Shaping a nanobody against a DapH/DapD/GlmU-related protein

An exposed tryptophan and small hydrophobic side chains lay among polar groups on the strands and loops of this site, so a binder faced the problem of covering nonpolar surface without leaving hydrogen-bonding groups unpaired. The target was a bacterial DapH/DapD/GlmU-related protein, possibly a single domain of it, and the binder was a nanobody. Nothing was measured experimentally; all structures and binding effects were computational predictions.

Target sequence: SGHPIDFERRNQGLEYAYPIVVGDNVWIGAGVQVMPGVTIGSNVVIGSGSIVTKNIPSNSVAVGNPCKVIRQITDDDRRKNWDR

Starting nanobody: QVQLVESGGGLVQAGGSLRLSCAVSGRTSSIKLLGWFRQAPGKEREFVATIIVSLGLSLYADSVKGRFTISRDTAKNMVFLQMNSLKIEDTALYYCAVGLRSRGYNFNSTSTYNYWGQGTQVTVSS

Predicted structure:
């Protein structure tokens, strides 16, 4: 399992009351900001400079301000067999 | 524990192409990111492209998207950067880099990458 990722946040004190939850295998670009209370699923890529205001489902590539899912990550992507 | 050796740099005219290679050796089983960065004189090292190994995805800096392609040959432990439509602004020392999860989540931050090659120079002339 993952641990909380220290993203750039606009209201740092709100993390205690409204936690940001992040799944496994999540990658982000520089300058991403995640609002309090957002859940990010597993296997997610978030593009640089994105402002995440809503939950991001698992297996997603998301970008923008506001951040939106622009495509899903599929088994075809994973079949490249990079680990071998 | 990972060693990286870049090759393929050189002098090329604007509009031309080059292919950079990176030989990766050592303990390769824990690699999560395989990337390229570049550094022009007087500038900070900047992200060019990376492969997120577990997802099979390639990501690019906006400045190179559509012109550069990152790829790998897993059997030979090689990473490549095909650079097309080269511009004078692409002149830089190009570094191959490897990231293990232990240094964070930012795929385009130099601090995330644990091991670096010595670099190969690309010079684009008019």
């Amino acid at each position: 399992s993952g641990h909380p990722i220290d993203f750039e946040r606009r209201n740092q004190g709100l993390e205690y009351a409204y936690p940001i939850v992040v799944g496994d295998n999540v990658w982000i670009g520089a300058g991403v900001q995640v609002m309090p209370g957002v859940t990010i699923g597993s296997n997610v890529v978030i593009g640089s400079g994105s402002i995440v205001t809503k939950n991001i489902p698992s297996n997603s590539v998301a970008v923008g301000n506001p951040c939106k899912v622009i495509r899903q990550i599929t088994d075809d992507d994973r079949r490249k067999n990079w680990d071998r | 524990q990972v060693q990286l050796v870049e090759s393929g740099g050189g002098l090329v005219q604007a509009g031309g192409s080059l292919r950079l290679s990176c030989a990766v050796s050592g303990r390769t089983s824990s690699i999560k990111l395989l990337g390229w960065f570049r550094q022009a004189p007087g500038k900070e090292r900047e992200f060019v492209a990376t492969i997120i190994v577990s997802l099979g995805l390639s990501l690019y800096a906006d400045s190179v998207k559509g012109r550069f392609t990152i790829s790998r040959d897993t059997a030979k432990n090689m990473v490549f950067l095909q650079m097309n439509s080269l511009k004078i602004e692409d002149t830089a020392l190009y570094y191959c880099a490897v990231g293990l999860r232990s240094r964070g989540y930012n795929f385009n931050s130099t601090s995330t990458y644990n091991y670096w090659g010595q670099g190969t120079q690309v010079t684009v002339s008019s």

Numbering ran sequentially along each chain, without an antibody scheme. Each design was made by mutating the template, meaning the best nanobody so far.

The first design combined Lys32 to Arg in CDR1 with Val53 to Ile in CDR2 and was predicted to be neutral. Arginine lay against target Trp27 as lysine had, while Ile53 gave up the valine's contact with target Trp82, suggesting that this contact mattered little. The template stayed unchanged.

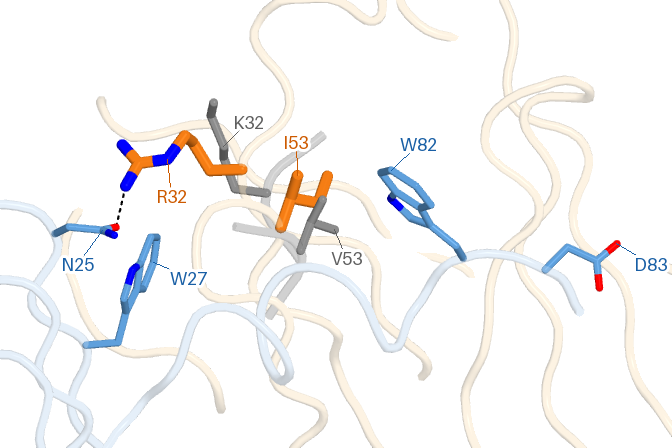
Lys32 to Arg and Val53 to Ile near target Trp27 and Trp82, with old side chains gray, new ones orange and target residues blue. The close-ups each come from a single predicted structure, whose polar contacts are dashed; the text follows the consensus of the predictions, so the two can differ.

Tyr105 to Arg in CDR3 ranked about level with the template and was not kept. Packing moved from target Ile28 to Trp27, but the main-chain hydrogen bond with Ile28 survived, as a bond made without side-chain atoms often can.

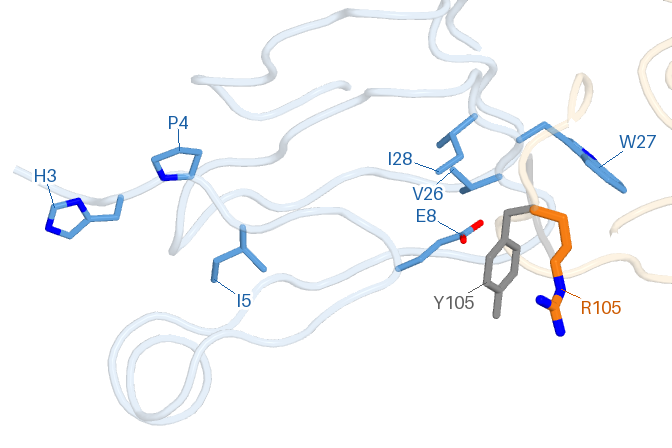
Tyr105 to Arg, with target Ile5, Val26, Trp27 and Ile28.

Phe107 to Met in CDR3 was predicted to bind worse and was dropped. The phenylalanine had covered target Trp27, Ile28 and Gly29 while its backbone paired with Ile28. The mutant could not be placed reliably; a flexible thioether was probably a poor substitute for a flat ring.

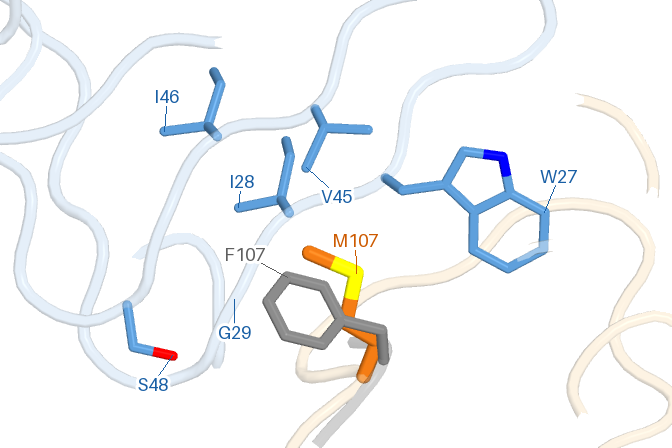
Phe107 to Met, with target Trp27, Ile28 and Gly29.

Gly104 to Ser with Asn106 to His, both in CDR3, ranked higher and became the template. Asn106 had only grazed target Ile28 and Ala30, whereas histidine packed against Asp6, Phe7 and Ile28 and hydrogen-bonded to the Asp6 backbone. Position 104 stayed marginal. A polar ring plausibly suited this mixed surface, although neither mutation was tested alone.

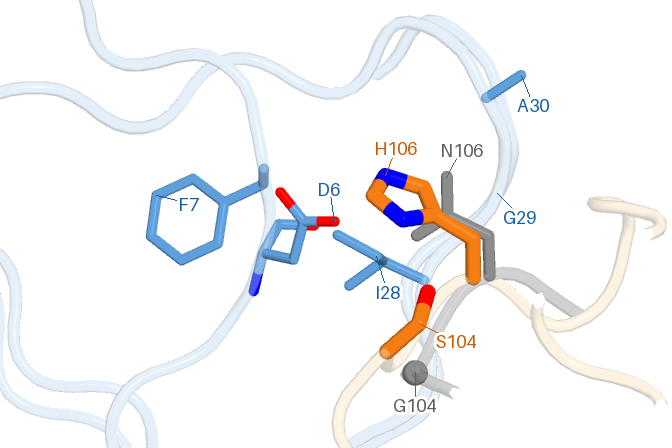
Gly104 to Ser and Asn106 to His, with target Asp6, Phe7 and Ile28.

Ile52 to Leu in CDR2, paired with Thr112 to Val in CDR3, was predicted to be strongly deleterious and was discarded. Ile52 had rested on target Trp27, which Thr112 merely brushed, and no dependable binding mode emerged afterward. The isoleucine's branching may have mattered to the fit, but the two effects could not be separated.

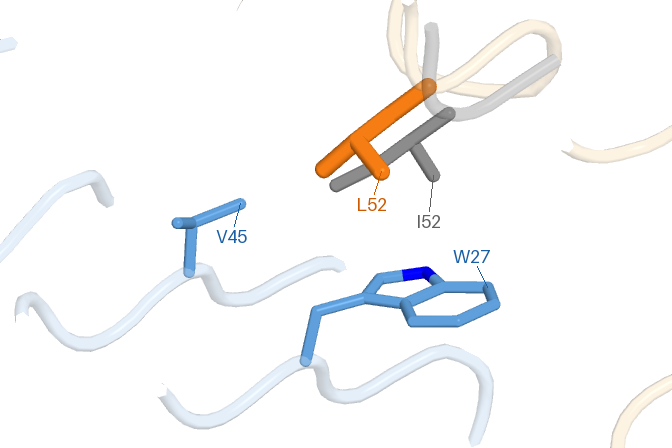
Ile52 to Leu, with target Trp27 and Val45.

Arg103 to Lys in CDR3 left predicted binding about the same, so the template stood. A faint contact with target Asp6 disappeared, as did the packing of binder His106 against target Phe7. Neither seemed to contribute much.

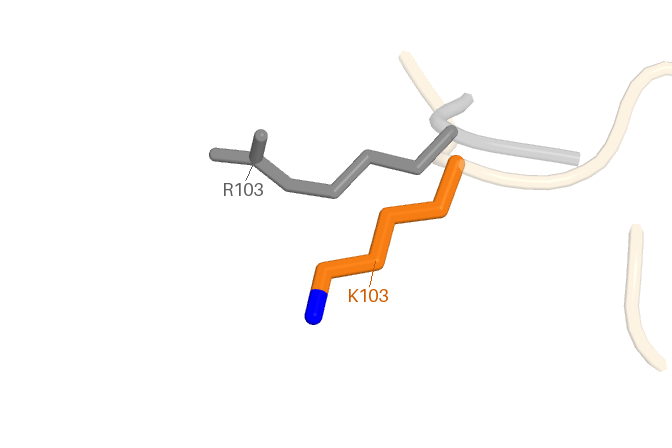
Arg103 to Lys, with no target residue close enough to be drawn.

Tyr105 to Gly together with Phe107 to Tyr was predicted to bind better, and both were carried forward. Gly105 gave up packing against target Ile5 and Val26, but its backbone now paired with Val26 as well as Ile28. Neighboring binder Ser104 gained hydrogen bonds to the backbone of target Asn25 and Val26. Tyr107 preserved the phenylalanine's contacts and added a hydrogen bond to the backbone of target Ser48. The loop appeared to follow the target strand more closely, though either mutation could have supplied the gain.

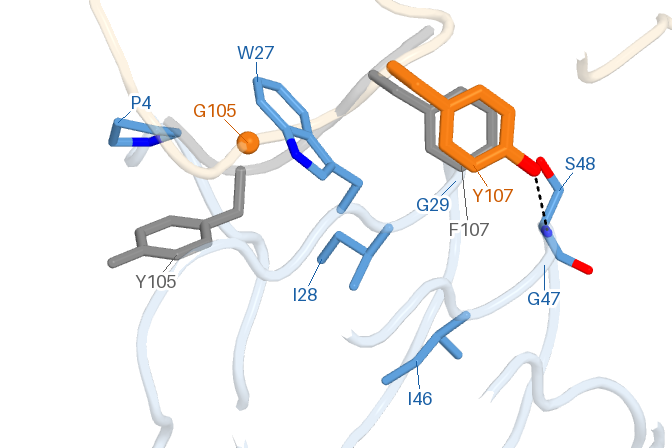
Tyr105 to Gly and Phe107 to Tyr, with target Trp27, Ile28 and Ser48.

Arg103 to Asn was superior by the score and entered the template. Both residues hydrogen-bonded to target Trp27 through their own backbone, and elsewhere binder Thr74 lost its contact with target Asp83. The contacts did not explain the improvement.

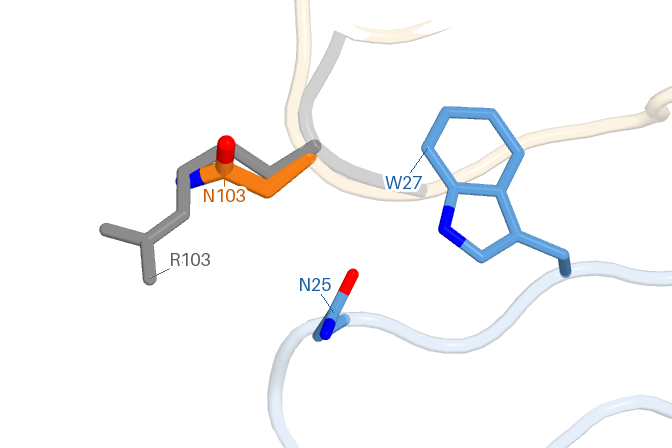
Arg103 to Asn, with target Asn25 and Trp27.

Combining Leu33 to Gln in CDR1 with Tyr107 to Phe gave a design that ranked far lower and was set aside. Glutamine still touched target Trp27, but put a polar amide where a hydrocarbon had met the indole. Phenylalanine lost the hydrogen bond to target Ser48, and binder Gly56 lost one to target Asn81. Either mutation could have been responsible, and new packing against target Trp82 did not compensate.

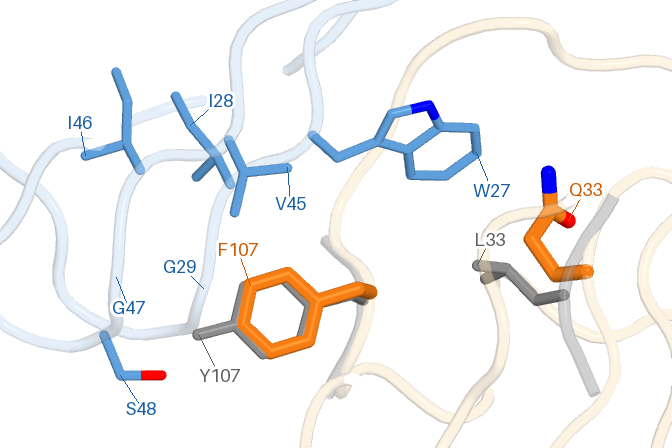
Leu33 to Gln and Tyr107 to Phe, with target Trp27, Ile28 and Ser48.

Leu59 to Arg in CDR2 with Ser104 to Ile was predicted to bind much worse and was not retained. Leu59 had covered target Val45, and Ser104 had bonded to the backbone of target Asn25 and Val26. With no reliable model of the new complex, both a charge against valine and the loss of the serine hydroxyl remained plausible causes.

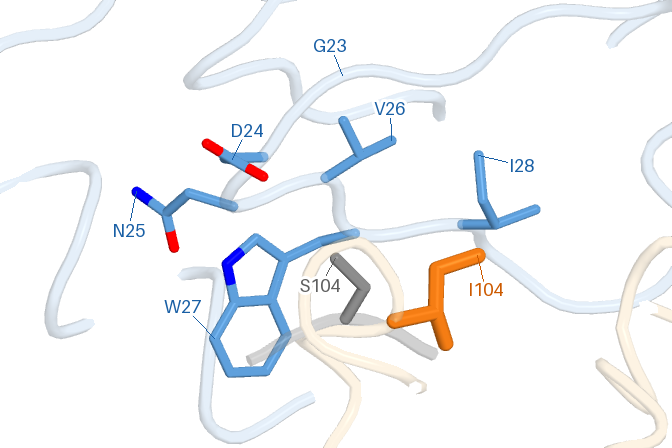
Ser104 to Ile, with target Asn25, Val26 and Trp27.

Leu57 to Ile in CDR2 was predicted to be beneficial and joined the template. Isoleucine stayed against target Ile73 but left Asp77, while binder Ile52 picked up contact with target Val45. Moving the branch nearer the backbone may have let CDR2 settle better on this aliphatic patch.

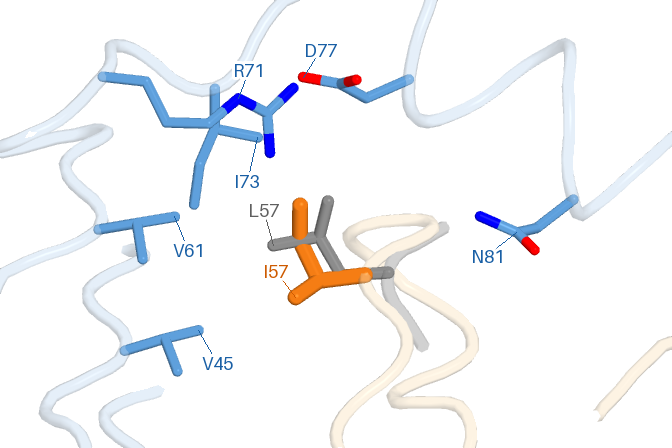
Leu57 to Ile, with target Val45, Ile73 and Asp77.

Leu33 to Tyr was far inferior by the score, and leucine stayed. It had packed against target Trp27, whereas the tyrosine design found no convincing placement. The phenol was perhaps too bulky or too polar for the space beside the indole.

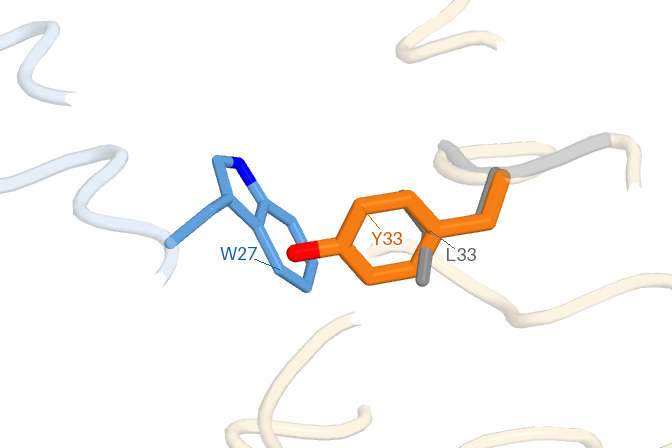
Leu33 to Tyr, laid onto the template's pose beside target Trp27.

With Tyr107 to Arg, the design ranked far lower and was rejected. Tyrosine had spanned target Trp27, Ile28 and Gly29 and hydrogen-bonded to both the backbone and side chain of Ser48. The arginine complex was too uncertain to interpret, but together with the methionine result it suggested a need for an aromatic ring.

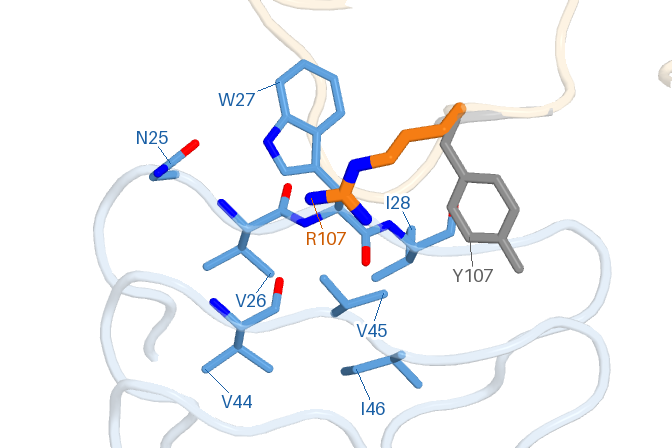
Tyr107 to Arg, laid onto the template's pose near target Trp27, Ile28 and Val45.

Ile52 to Arg plus Leu55 to Arg, both in CDR2, was predicted to be severely deleterious, leaving the template as it was. Ile52 had contacted target Trp27 and Val45, and Leu55 had lain against target Asn43 and Ile73. The mutant had no well-defined binding mode, possibly because long, charged side chains are costly to bury on a largely nonpolar surface.

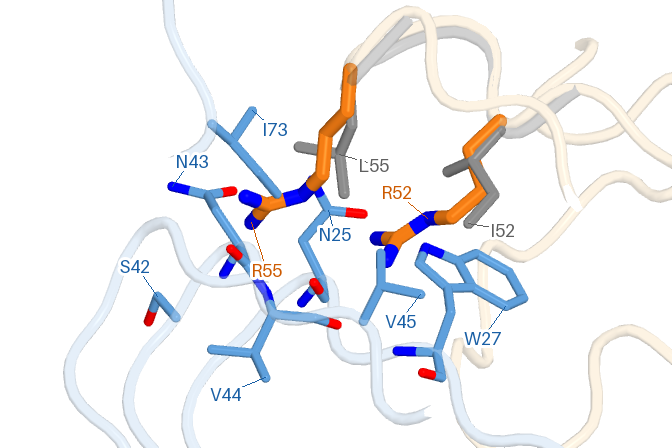
Ile52 to Arg and Leu55 to Arg, laid onto the template's pose near target Trp27, Asn43, Val45 and Ile73.

Gly105 to Tyr was predicted to bind worse, so glycine remained. Tyrosine recovered its packing against target Ile5 and Val26 but lost the main-chain bond to Val26, and binder Ser104 lost its bonds to target Asn25 and Val26. This reversion isolated a benefit of glycine, which probably allowed a close backbone approach worth more than the ring's packing.

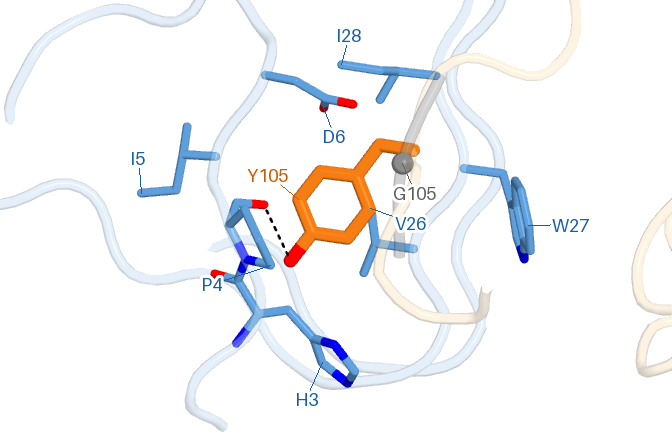
Gly105 to Tyr, with target Ile5, Val26 and Ile28.

Leu33 to Phe ranked much lower and was not adopted. Leucine's packing against target Trp27 gave way to a complex that could not be modelled with confidence. Since phenylalanine has no hydroxyl, size or shape seemed a likelier problem than polarity for both aromatic replacements.

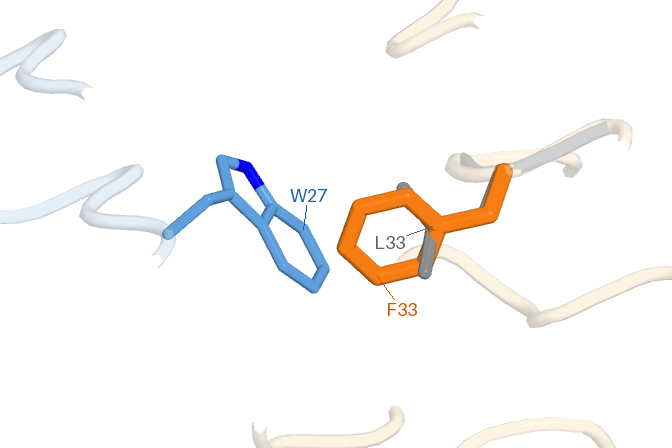
Leu33 to Phe, laid onto the template's pose beside target Trp27.

The best design overall was the template established by Leu57 to Ile, which also carried Arg103 to Asn, Gly104 to Ser, Tyr105 to Gly, Asn106 to His and Phe107 to Tyr. It ranked far higher than the starting nanobody, and its interface was predicted with confidence.

Final nanobody: QVQLVESGGGLVQAGGSLRLSCAVSGRTSSIKLLGWFRQAPGKEREFVATIIVSLGISLYADSVKGRFTISRDTAKNMVFLQMNSLKIEDTALYYCAVGLRSNSGHYNSTSTYNYWGQGTQVTVSS

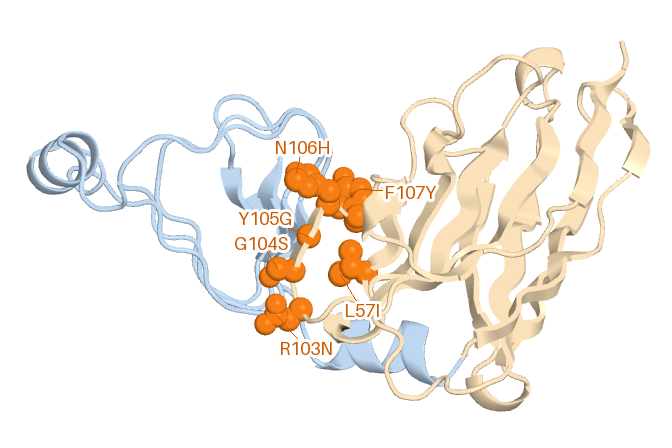
The whole final complex, with the target pale blue, the binder pale orange and side chains that differ from the start as orange spheres.

The predictions favored a CDR3 lying closely along the target backbone from Asn25 to Ala30. In the binder, that meant a small hydrogen-bonding serine at 104, glycine at 105, histidine at 106 and an aromatic ring at 107, where tyrosine also reached target Ser48. Binder Asn103 was preferred to arginine for unclear reasons, while Asn108 bonded to target Ala30 and Ser48 but was never varied.

Across target Trp27, Val45 and Ile73, the predictions favored aliphatic side chains of the appropriate shape: binder Leu33, Ile52, Leu55, Ile57 and Leu59. They argued most directly against aromatic rings at 33, tyrosine at 105, and methionine or arginine at 107. Glutamine at 33, leucine at 52, isoleucine at 104 and arginine at 52, 55 or 59 were also disfavored, although that evidence came only from paired mutations.